# Reading the interface of a minibinder for a Bacillus alanine racemase domain protein

The target is an alanine racemase N-terminal domain-containing protein from Bacillus.

Target sequence: MTAIQAGADYLAVAFLDEAIKLRGNGITAPILILGYTPVRSIREAILQNITLTVFDHEVLDEIITQSAQLKRLVAIHLKLDIGMSRIGVPSAAQTLTLVKKIIAVPFVYLEGIFTHFSSTDSKDKAFTFDQFNKFQEIIGRIEMKEFIYL

Starting binder: SNQFIAYKQDPDNPGDLSKAAFDAKPGREYRIKLEVEKLGDDSSEVTASFYYLDKKDGKLKFIKSKKFKFSASLSPEEILGYFYFLYRFKRRR

Predicted structure:
Amino acid sequence: MTAIQAGADYLAVAFLDEAIKLRGNGITAPILILGYTPVRSIREAILQNITLTVFDHEVLDEIITQSAQLKRLVAIHLKLDIGMSRIGVPSAAQTLTLVKKIIAVPFVYLEGIFTHFSSTDSKDKAFTFDQFNKFQEIIGRIEMKEFIYL
Amino acid sequence: SNQFIAYKQDPDNPGDLSKAAFDAKPGREYRIKLEVEKLGDDSSEVTASFYYLDKKDGKLKFIKSKKFKFSASLSPEEILGYFYFLYRFKRRR
């Protein structure tokens, strides 16, 4: 049995095919897909009890539709692009707009938010704090907004 | 509690999900240091060290450090791109 290592006790995979393989091998632990899930595959991902990554409105809207039709609570993570990776929500304002949509619906649950650092032209071998600070700033804005609406 | 989680996914070893996780407090300011060191021809090591900024004295306070190994087929930039930083929200009640 493979140990659970993503999030507190989650497995993380890049794509749905990997998650389905794990389920087919009897893995019942939580699985987060870090990458893109095509709109046509979102219903199957929900049925397989997979935690999904969101970074645009197209995928989020399909999750909202399918989760409501299925009456199944879906955990999601927002992926931020704070370092020119080109994959992820590109700004705090767009992130907050997505958060507002998520908290307004009954079957989608914002479980987390994540980013990965992108390379820069910097020759600094120790990673600078700038990308991490941007990540923290967006988290702080989400936490303040959540407090206001609770 | 909310959590910060730093983990790597090594494409040469996809089953290796080594991570560092610590409990987070809302509004607290954190710092991270990532140090990449090449270990010979076929591996690299990343040391991730986490701190919080104590607002009362302006000093960084150490939380934890963890070393992660990668295959040398990855450049330092590629190694850093396989690090993910995740903030997990406490579940509602």

Every structure here is a prediction, and every verdict on binding comes from scoring those computed interfaces rather than from measurement.

## Step 1: F89L

Binder loop residue F89 rests against target L110, G112, I113 and I142. Mutating it to leucine is predicted to weaken binding. L89 keeps the backbone bond to target E111, but the pose shifts and binder F4 leaves target F135 and I139. The smaller side chain may anchor this loop less well.

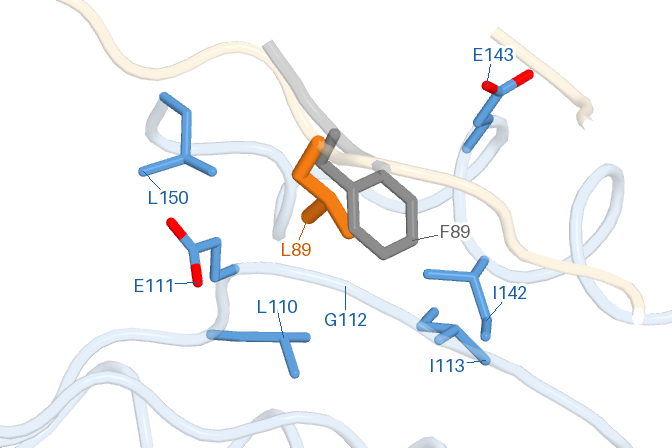
F89L near target L110, G112 and I113, with the old side chain gray, the new one orange and target residues blue. Each close-up shows one of several predicted models, with close polar atoms joined by dashes; the text follows the consensus of the predictions, so the two can differ.

## Step 2: L17R

L17, on binder strand 2, contacts target Q5 and L11. With arginine there, the score is essentially unchanged, and the incumbent stays. R17 meets target I4 instead, suggesting that leucine's original contacts are replaceable.

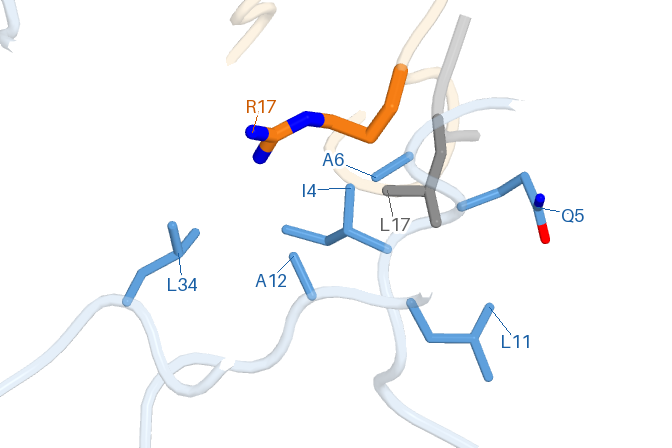
L17R among target I4, Q5 and L11.

## Step 3: R31P/I32V

On binder strand 3, R31 grazes target F132, N133 and Q136, while I32 packs against F132. The pair is inferior by the score, and no reliable pose emerges. Proline lacks a backbone NH and may disrupt the strand, though the shorter valine could also contribute.

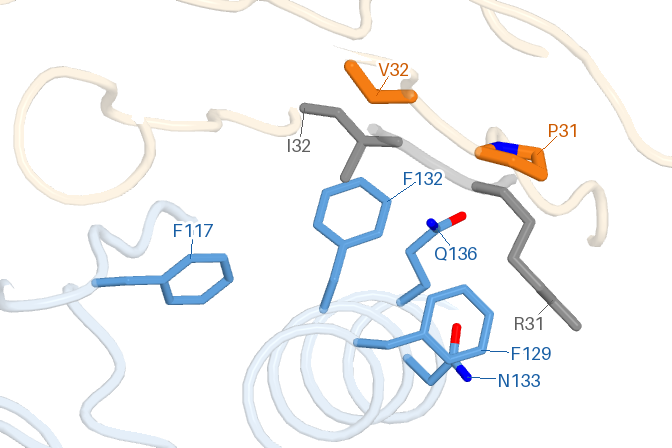
R31P/I32V near target F132, N133 and Q136.

## Step 4: Y30D

Binder Y30 lies against target F132 and Q136, with its backbone hydrogen-bonded to Q136. Aspartate here weakens predicted binding. The backbone bond and F132 contact survive, but packing against Q136 goes. A short, charged group probably covers this helix face less well than a ring.

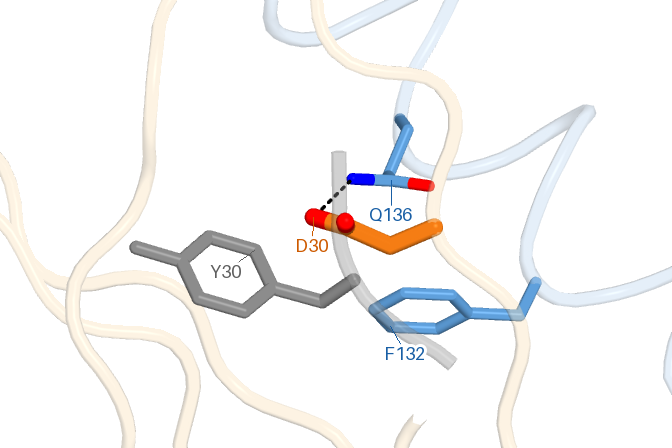
Y30D beside target F132 and Q136.

## Step 5: K19G/P26A/Y84W/Y87I

Binder K19 and P26 only brush the target. On strand 6, Y84 contacts target L34, F114 and H116, while Y87 covers target F135 and I139 and hydrogen-bonds to E143. By the score, this variant is inferior. The pose moves, W84 trades target L34 for K79, and I87 loses E143. Either ring replacement could be responsible.

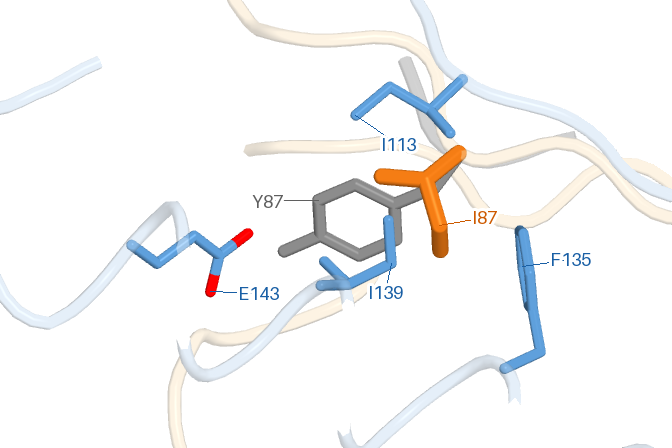
Y87I near target F135, I139 and E143.

## Step 6: G27S/R91K

Both mutations lie in binder loops, where G27 grazes target E143 and R91 leans on target Y109. The result is superior by the score and becomes the incumbent. S27 has no stable contact, and K91 hardly reaches Y109. Binder L17 and L86 gain target Y10 and G112 respectively, but the mutated residues' own contacts do not explain the improvement.

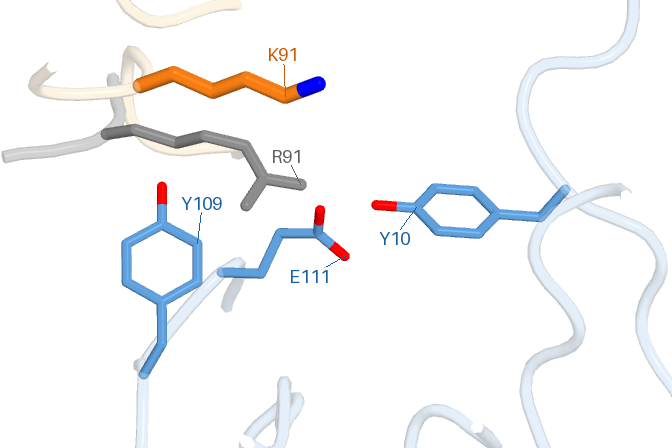
R91K beside target Y109 and E111.

## Step 7: L17M/L34A

Binder L17 now touches target A8, Y10 and A12. Binder L34, on strand 3, pairs its backbone with target F127 and packs against F127 and F129. Predicted binding weakens sharply. M17 contacts target I4, while A34 merely skims A126. Since position 17 tolerated arginine, the lost hydrophobic packing and backbone bond at 34 are the likelier cause.

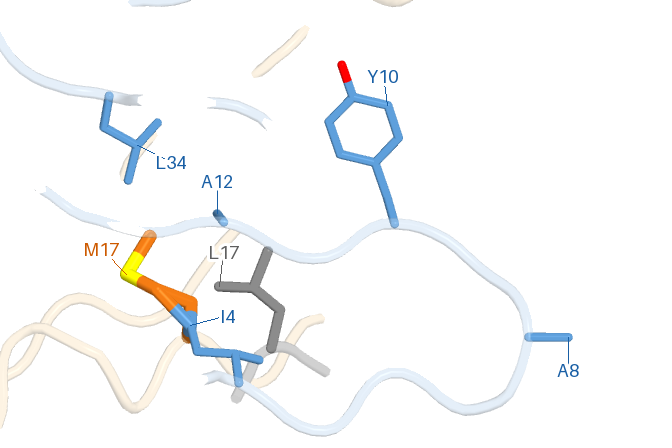
L17M among target I4, Y10 and A12.

## Step 8: N13S/G15M/E29D/F89I

Binder N13, G15 and E29 make little or no contact, whereas F89 sits against target L110, G112, I113 and I148. The combination proves inferior by the score. Yet M15 adds a backbone bond to target A12, and I89 retains the ring's partners. The contacts offer no clear explanation, although step 1 also points to a preference for phenylalanine at 89.

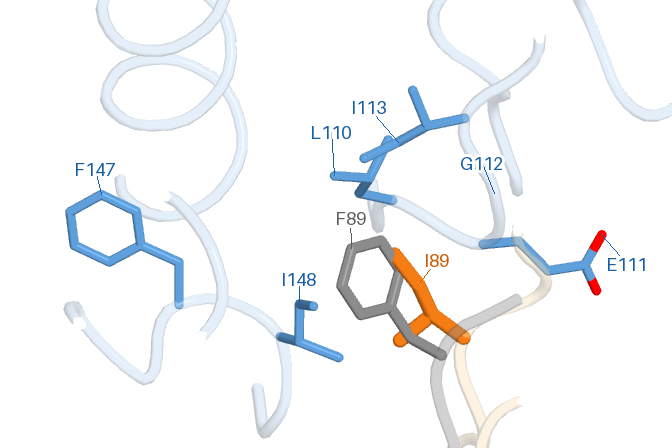
F89I near target L110, I113 and I148.

## Step 9: Q9R/K19R

Q9, on binder strand 1, grazes target L34, and binder K19 now forms a salt bridge with target D9. The score hardly moves, so neither mutation is kept. R9 adds packing against target A14 and L34 without evident benefit. R19 preserves the bridge, as expected when one positive side chain replaces another.

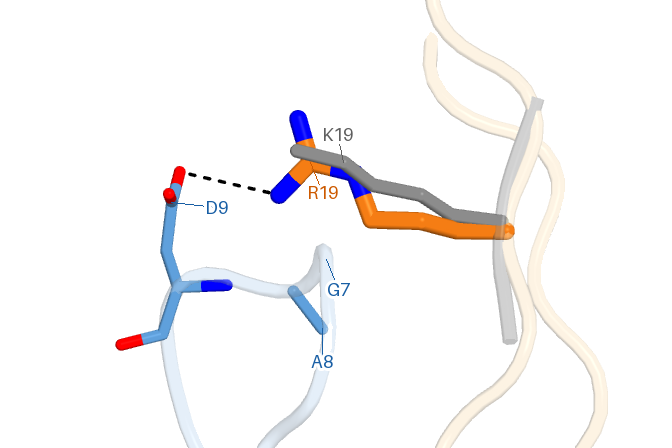
K19R beside target D9.

## Step 10: F4I/I32V/E35D/F89N

Binder F4 and I32 both contact target F132, E35 touches target A126, and F89 occupies its site by target L110. These mutations are predicted to weaken binding greatly, and the binder has no dependable placement. Removing two rings and trimming I32 probably strips too much hydrophobic surface, but the individual effects cannot be separated.

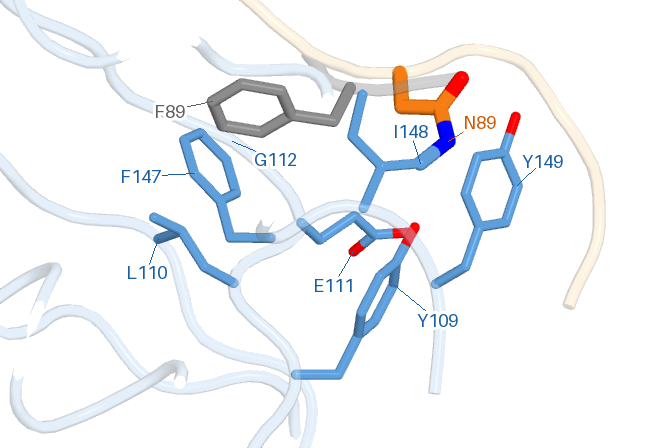
F89N near target L110, E111 and I148.

## Step 11: Y30V/Y87F

Binder Y30 covers target F132, and Y87 reaches across target F135 and I139 to hydrogen-bond with E143. The double mutant is far inferior by the score, with no trustworthy pose. Valine removes one ring, and phenylalanine lacks the hydroxyl suited to bonding with E143. Either loss may matter.

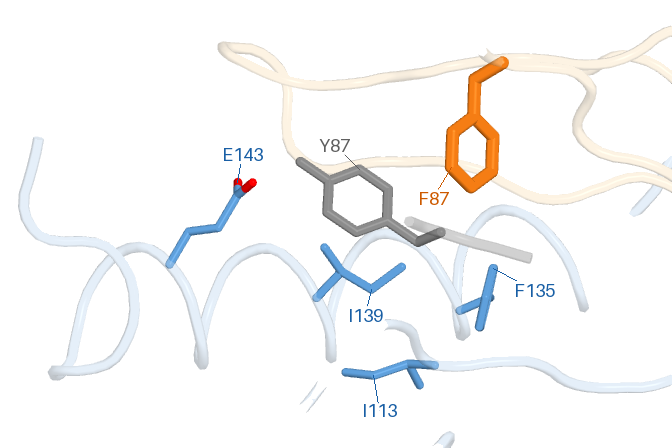
Y87F near target F135, I139 and E143, with the variant laid onto the earlier design's pose.

## Step 12: E29M/Y30F/F85Y/K90H

Binder E29 and K90 lie at the fringe of the interface, and Y30 contacts target F132. On strand 6, F85 packs against target F117 and pairs its backbone with T115. A large weakening of binding is predicted. Y85 gains target F132, F135 and a hydrogen bond to Q136, but the pose shifts, binder F4 loses both phenylalanines, and F30 lacks the backbone bond to Q136. The new contacts may come at the expense of better ones.

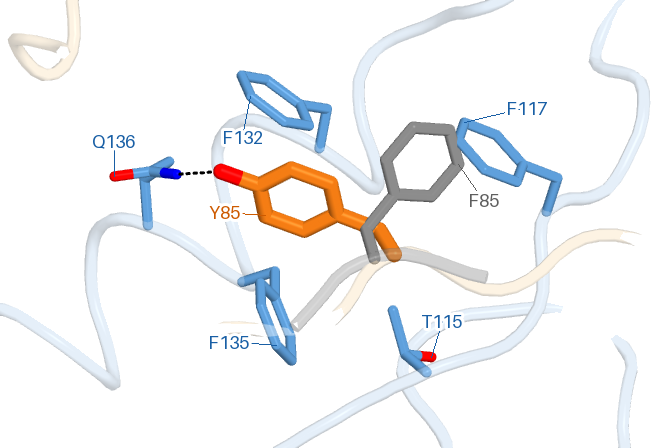
F85Y among target F117, F132, F135 and Q136.

## Step 13: D16Y

D16 sits in a binder loop without a steady target partner. Tyrosine here is predicted to strengthen binding and joins the incumbent. Y16 packs against target A3, near the start of the chain. A ring probably buries nonpolar surface that the short, charged aspartate left unused.

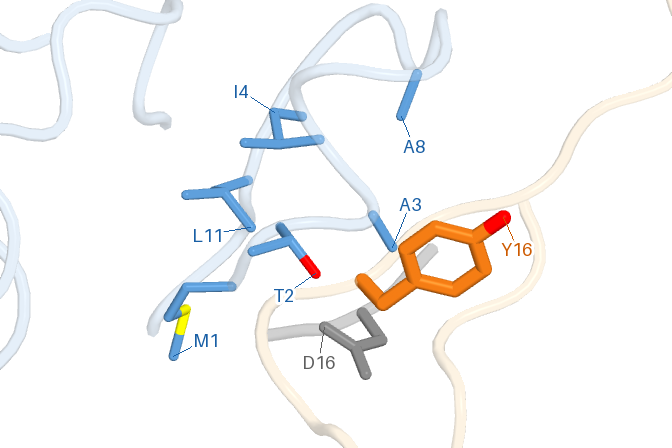
D16Y near target M1, A3 and L11.

## Step 14: L17V/Y30L/R31G/V36I

Binder L17 contacts target Y10 and A12, Y30 covers target F132, and R31 hydrogen-bonds to target N133; V36 has no steady partner. The score rates this variant far inferior. In a shifted pose, V17 loses Y10, L30 loses the backbone bond to target Q136, and G31 loses N133. Glycine may also loosen strand 3, though no single mutation can be blamed.

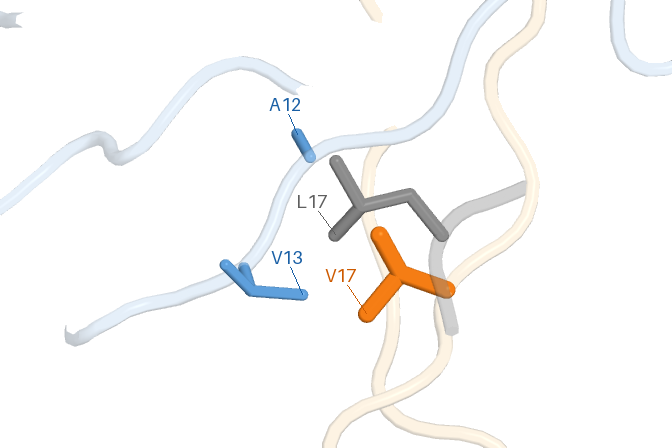
L17V near target A12 and V13, with the old binder laid onto the new pose.

## Step 15: Y87V/K91V

Binder Y87 spans target F135, I139 and E143, while K91 scarcely touches target Y109. Binding is predicted to weaken substantially. The pose changes and V91 packs against Y109, but V87 keeps only its backbone bond to target I113. Valine seems too short to reach the helix, consistent with the setbacks in both earlier variants lacking Y87.

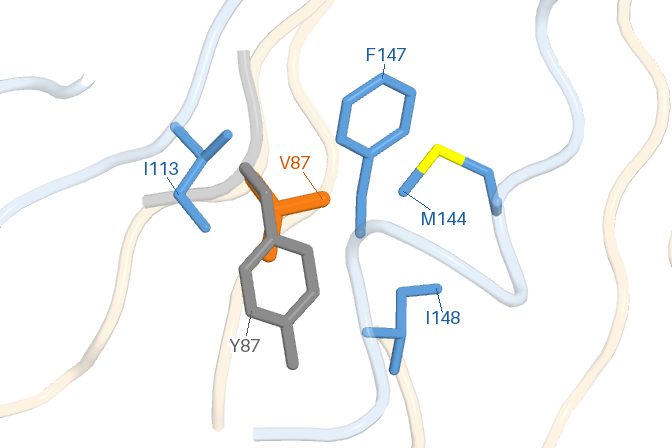
Y87V near target I113 and F147, with the old binder laid onto the new pose.

## Step 16: Y7F/L17I/Y82S/K91R

Binder Y7 hydrogen-bonds to target D9 and touches Y10, while L17 contacts target Y10 and A12. Y82, in the binder's helix, has no steady partner, and K91 grazes target Y109. This set is superior by the score and becomes the incumbent.

F7 packs against target L34, I17 keeps Y10, and S82 stays clear of the target. The restored R91 both packs against and hydrogen-bonds to Y109. Binder Q9 also gains a bond to the backbone of target A12. These gains plausibly add up, but no mutation can be credited alone.

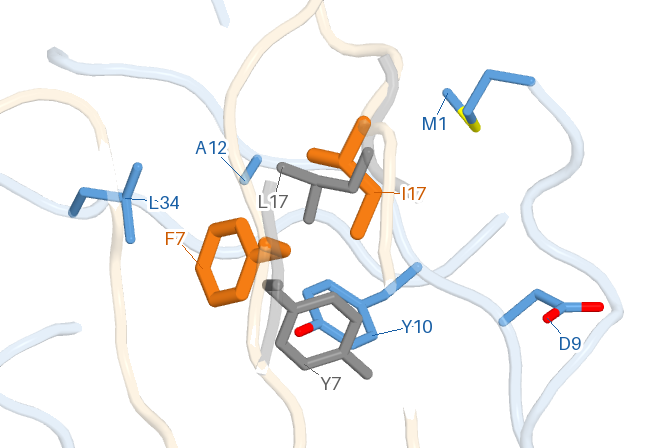
Y7F/L17I near target D9, Y10 and L34.

## Step 17: L80A

L80, in the binder's helix, nestles against target S118, S119 and F129. Alanine alone is enough to weaken predicted binding severely. A80 makes no lasting contact, the pose shifts, and binder F4 leaves target F132. Leucine's bulk apparently seats the helix against this target loop and helps position the rest of the binder.

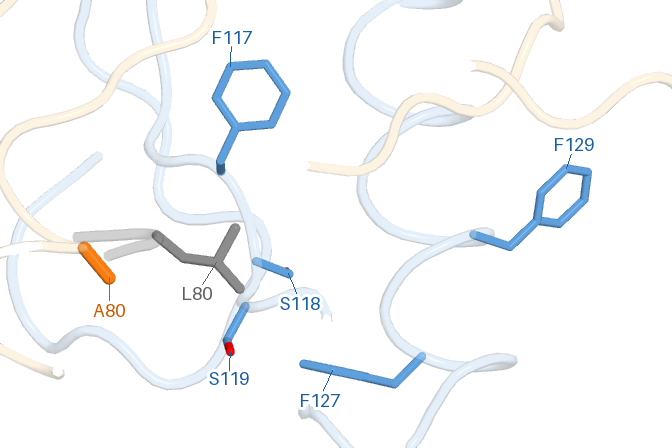
L80A beside target S118, S119 and F129.

## Step 18: K19T/F85W

Binder K19 bridges to target D9, and F85 rests on target F117. The outcome is inferior by the score. T19 loses the salt bridge. W85 keeps its contacts, but binder L34 and V36 lose their backbone bonds to target F127 and K125. The lost charge or the bulkier ring could be at fault.

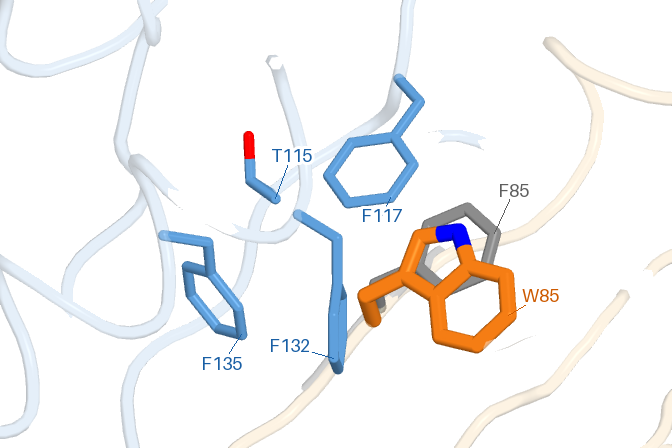
F85W near target T115 and F117.

## What this target wants from a binder

The best design comes from step 16. It is far superior to the start by the score and has a confidently predicted interface. It carries Y7F/D16Y/L17I/G27S/Y82S, with position 91 back to arginine.

Final binder: SNQFIAFKQDPDNPGYISKAAFDAKPSREYRIKLEVEKLGDDSSEVTASFYYLDKKDGKLKFIKSKKFKFSASLSPEEILGSFYFLYRFKRRR

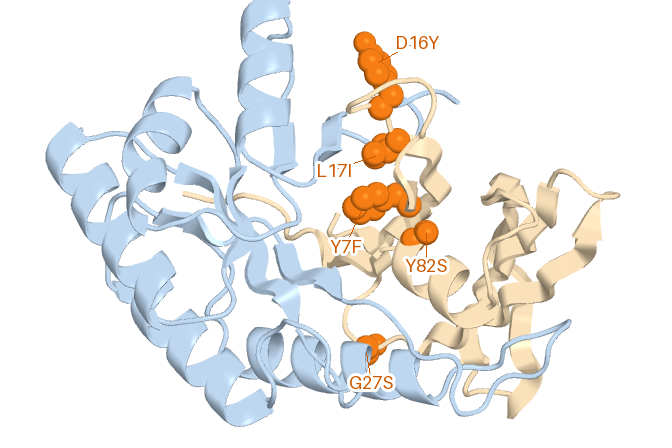
The final complex, with the target pale blue, the binder pale orange and side chains that differ from the start as orange spheres.

The predictions favor backbone pairing at two sites: binder F85, Y87 and F89 with target T115, I113 and E111, and binder L34 and V36 with target F127 and K125.

Around these bonds, they favor large hydrophobic side chains. Binder F4, Y30, I32 and Y87 cover the target helix bearing F132, F135 and I139, while binder L34 and L80 engage target F129 and its neighbors. Single mutations give the clearest support for tyrosine over aspartate at 16 and 30, leucine over alanine at 80, and phenylalanine over leucine at 89.

Polar contacts complete the modelled interface: binder Y87 with target E143, R31 with N133, R91 with Y109, and the positive K19 and R88 with the acidic D9 and E111. Position 17 appears more forgiving.

The predictions argue against shrinking the hydrophobic anchors. With less certainty, because the mutations came in groups, they also disfavor replacing Y87, enlarging F85, or putting proline or glycine at binder position 31.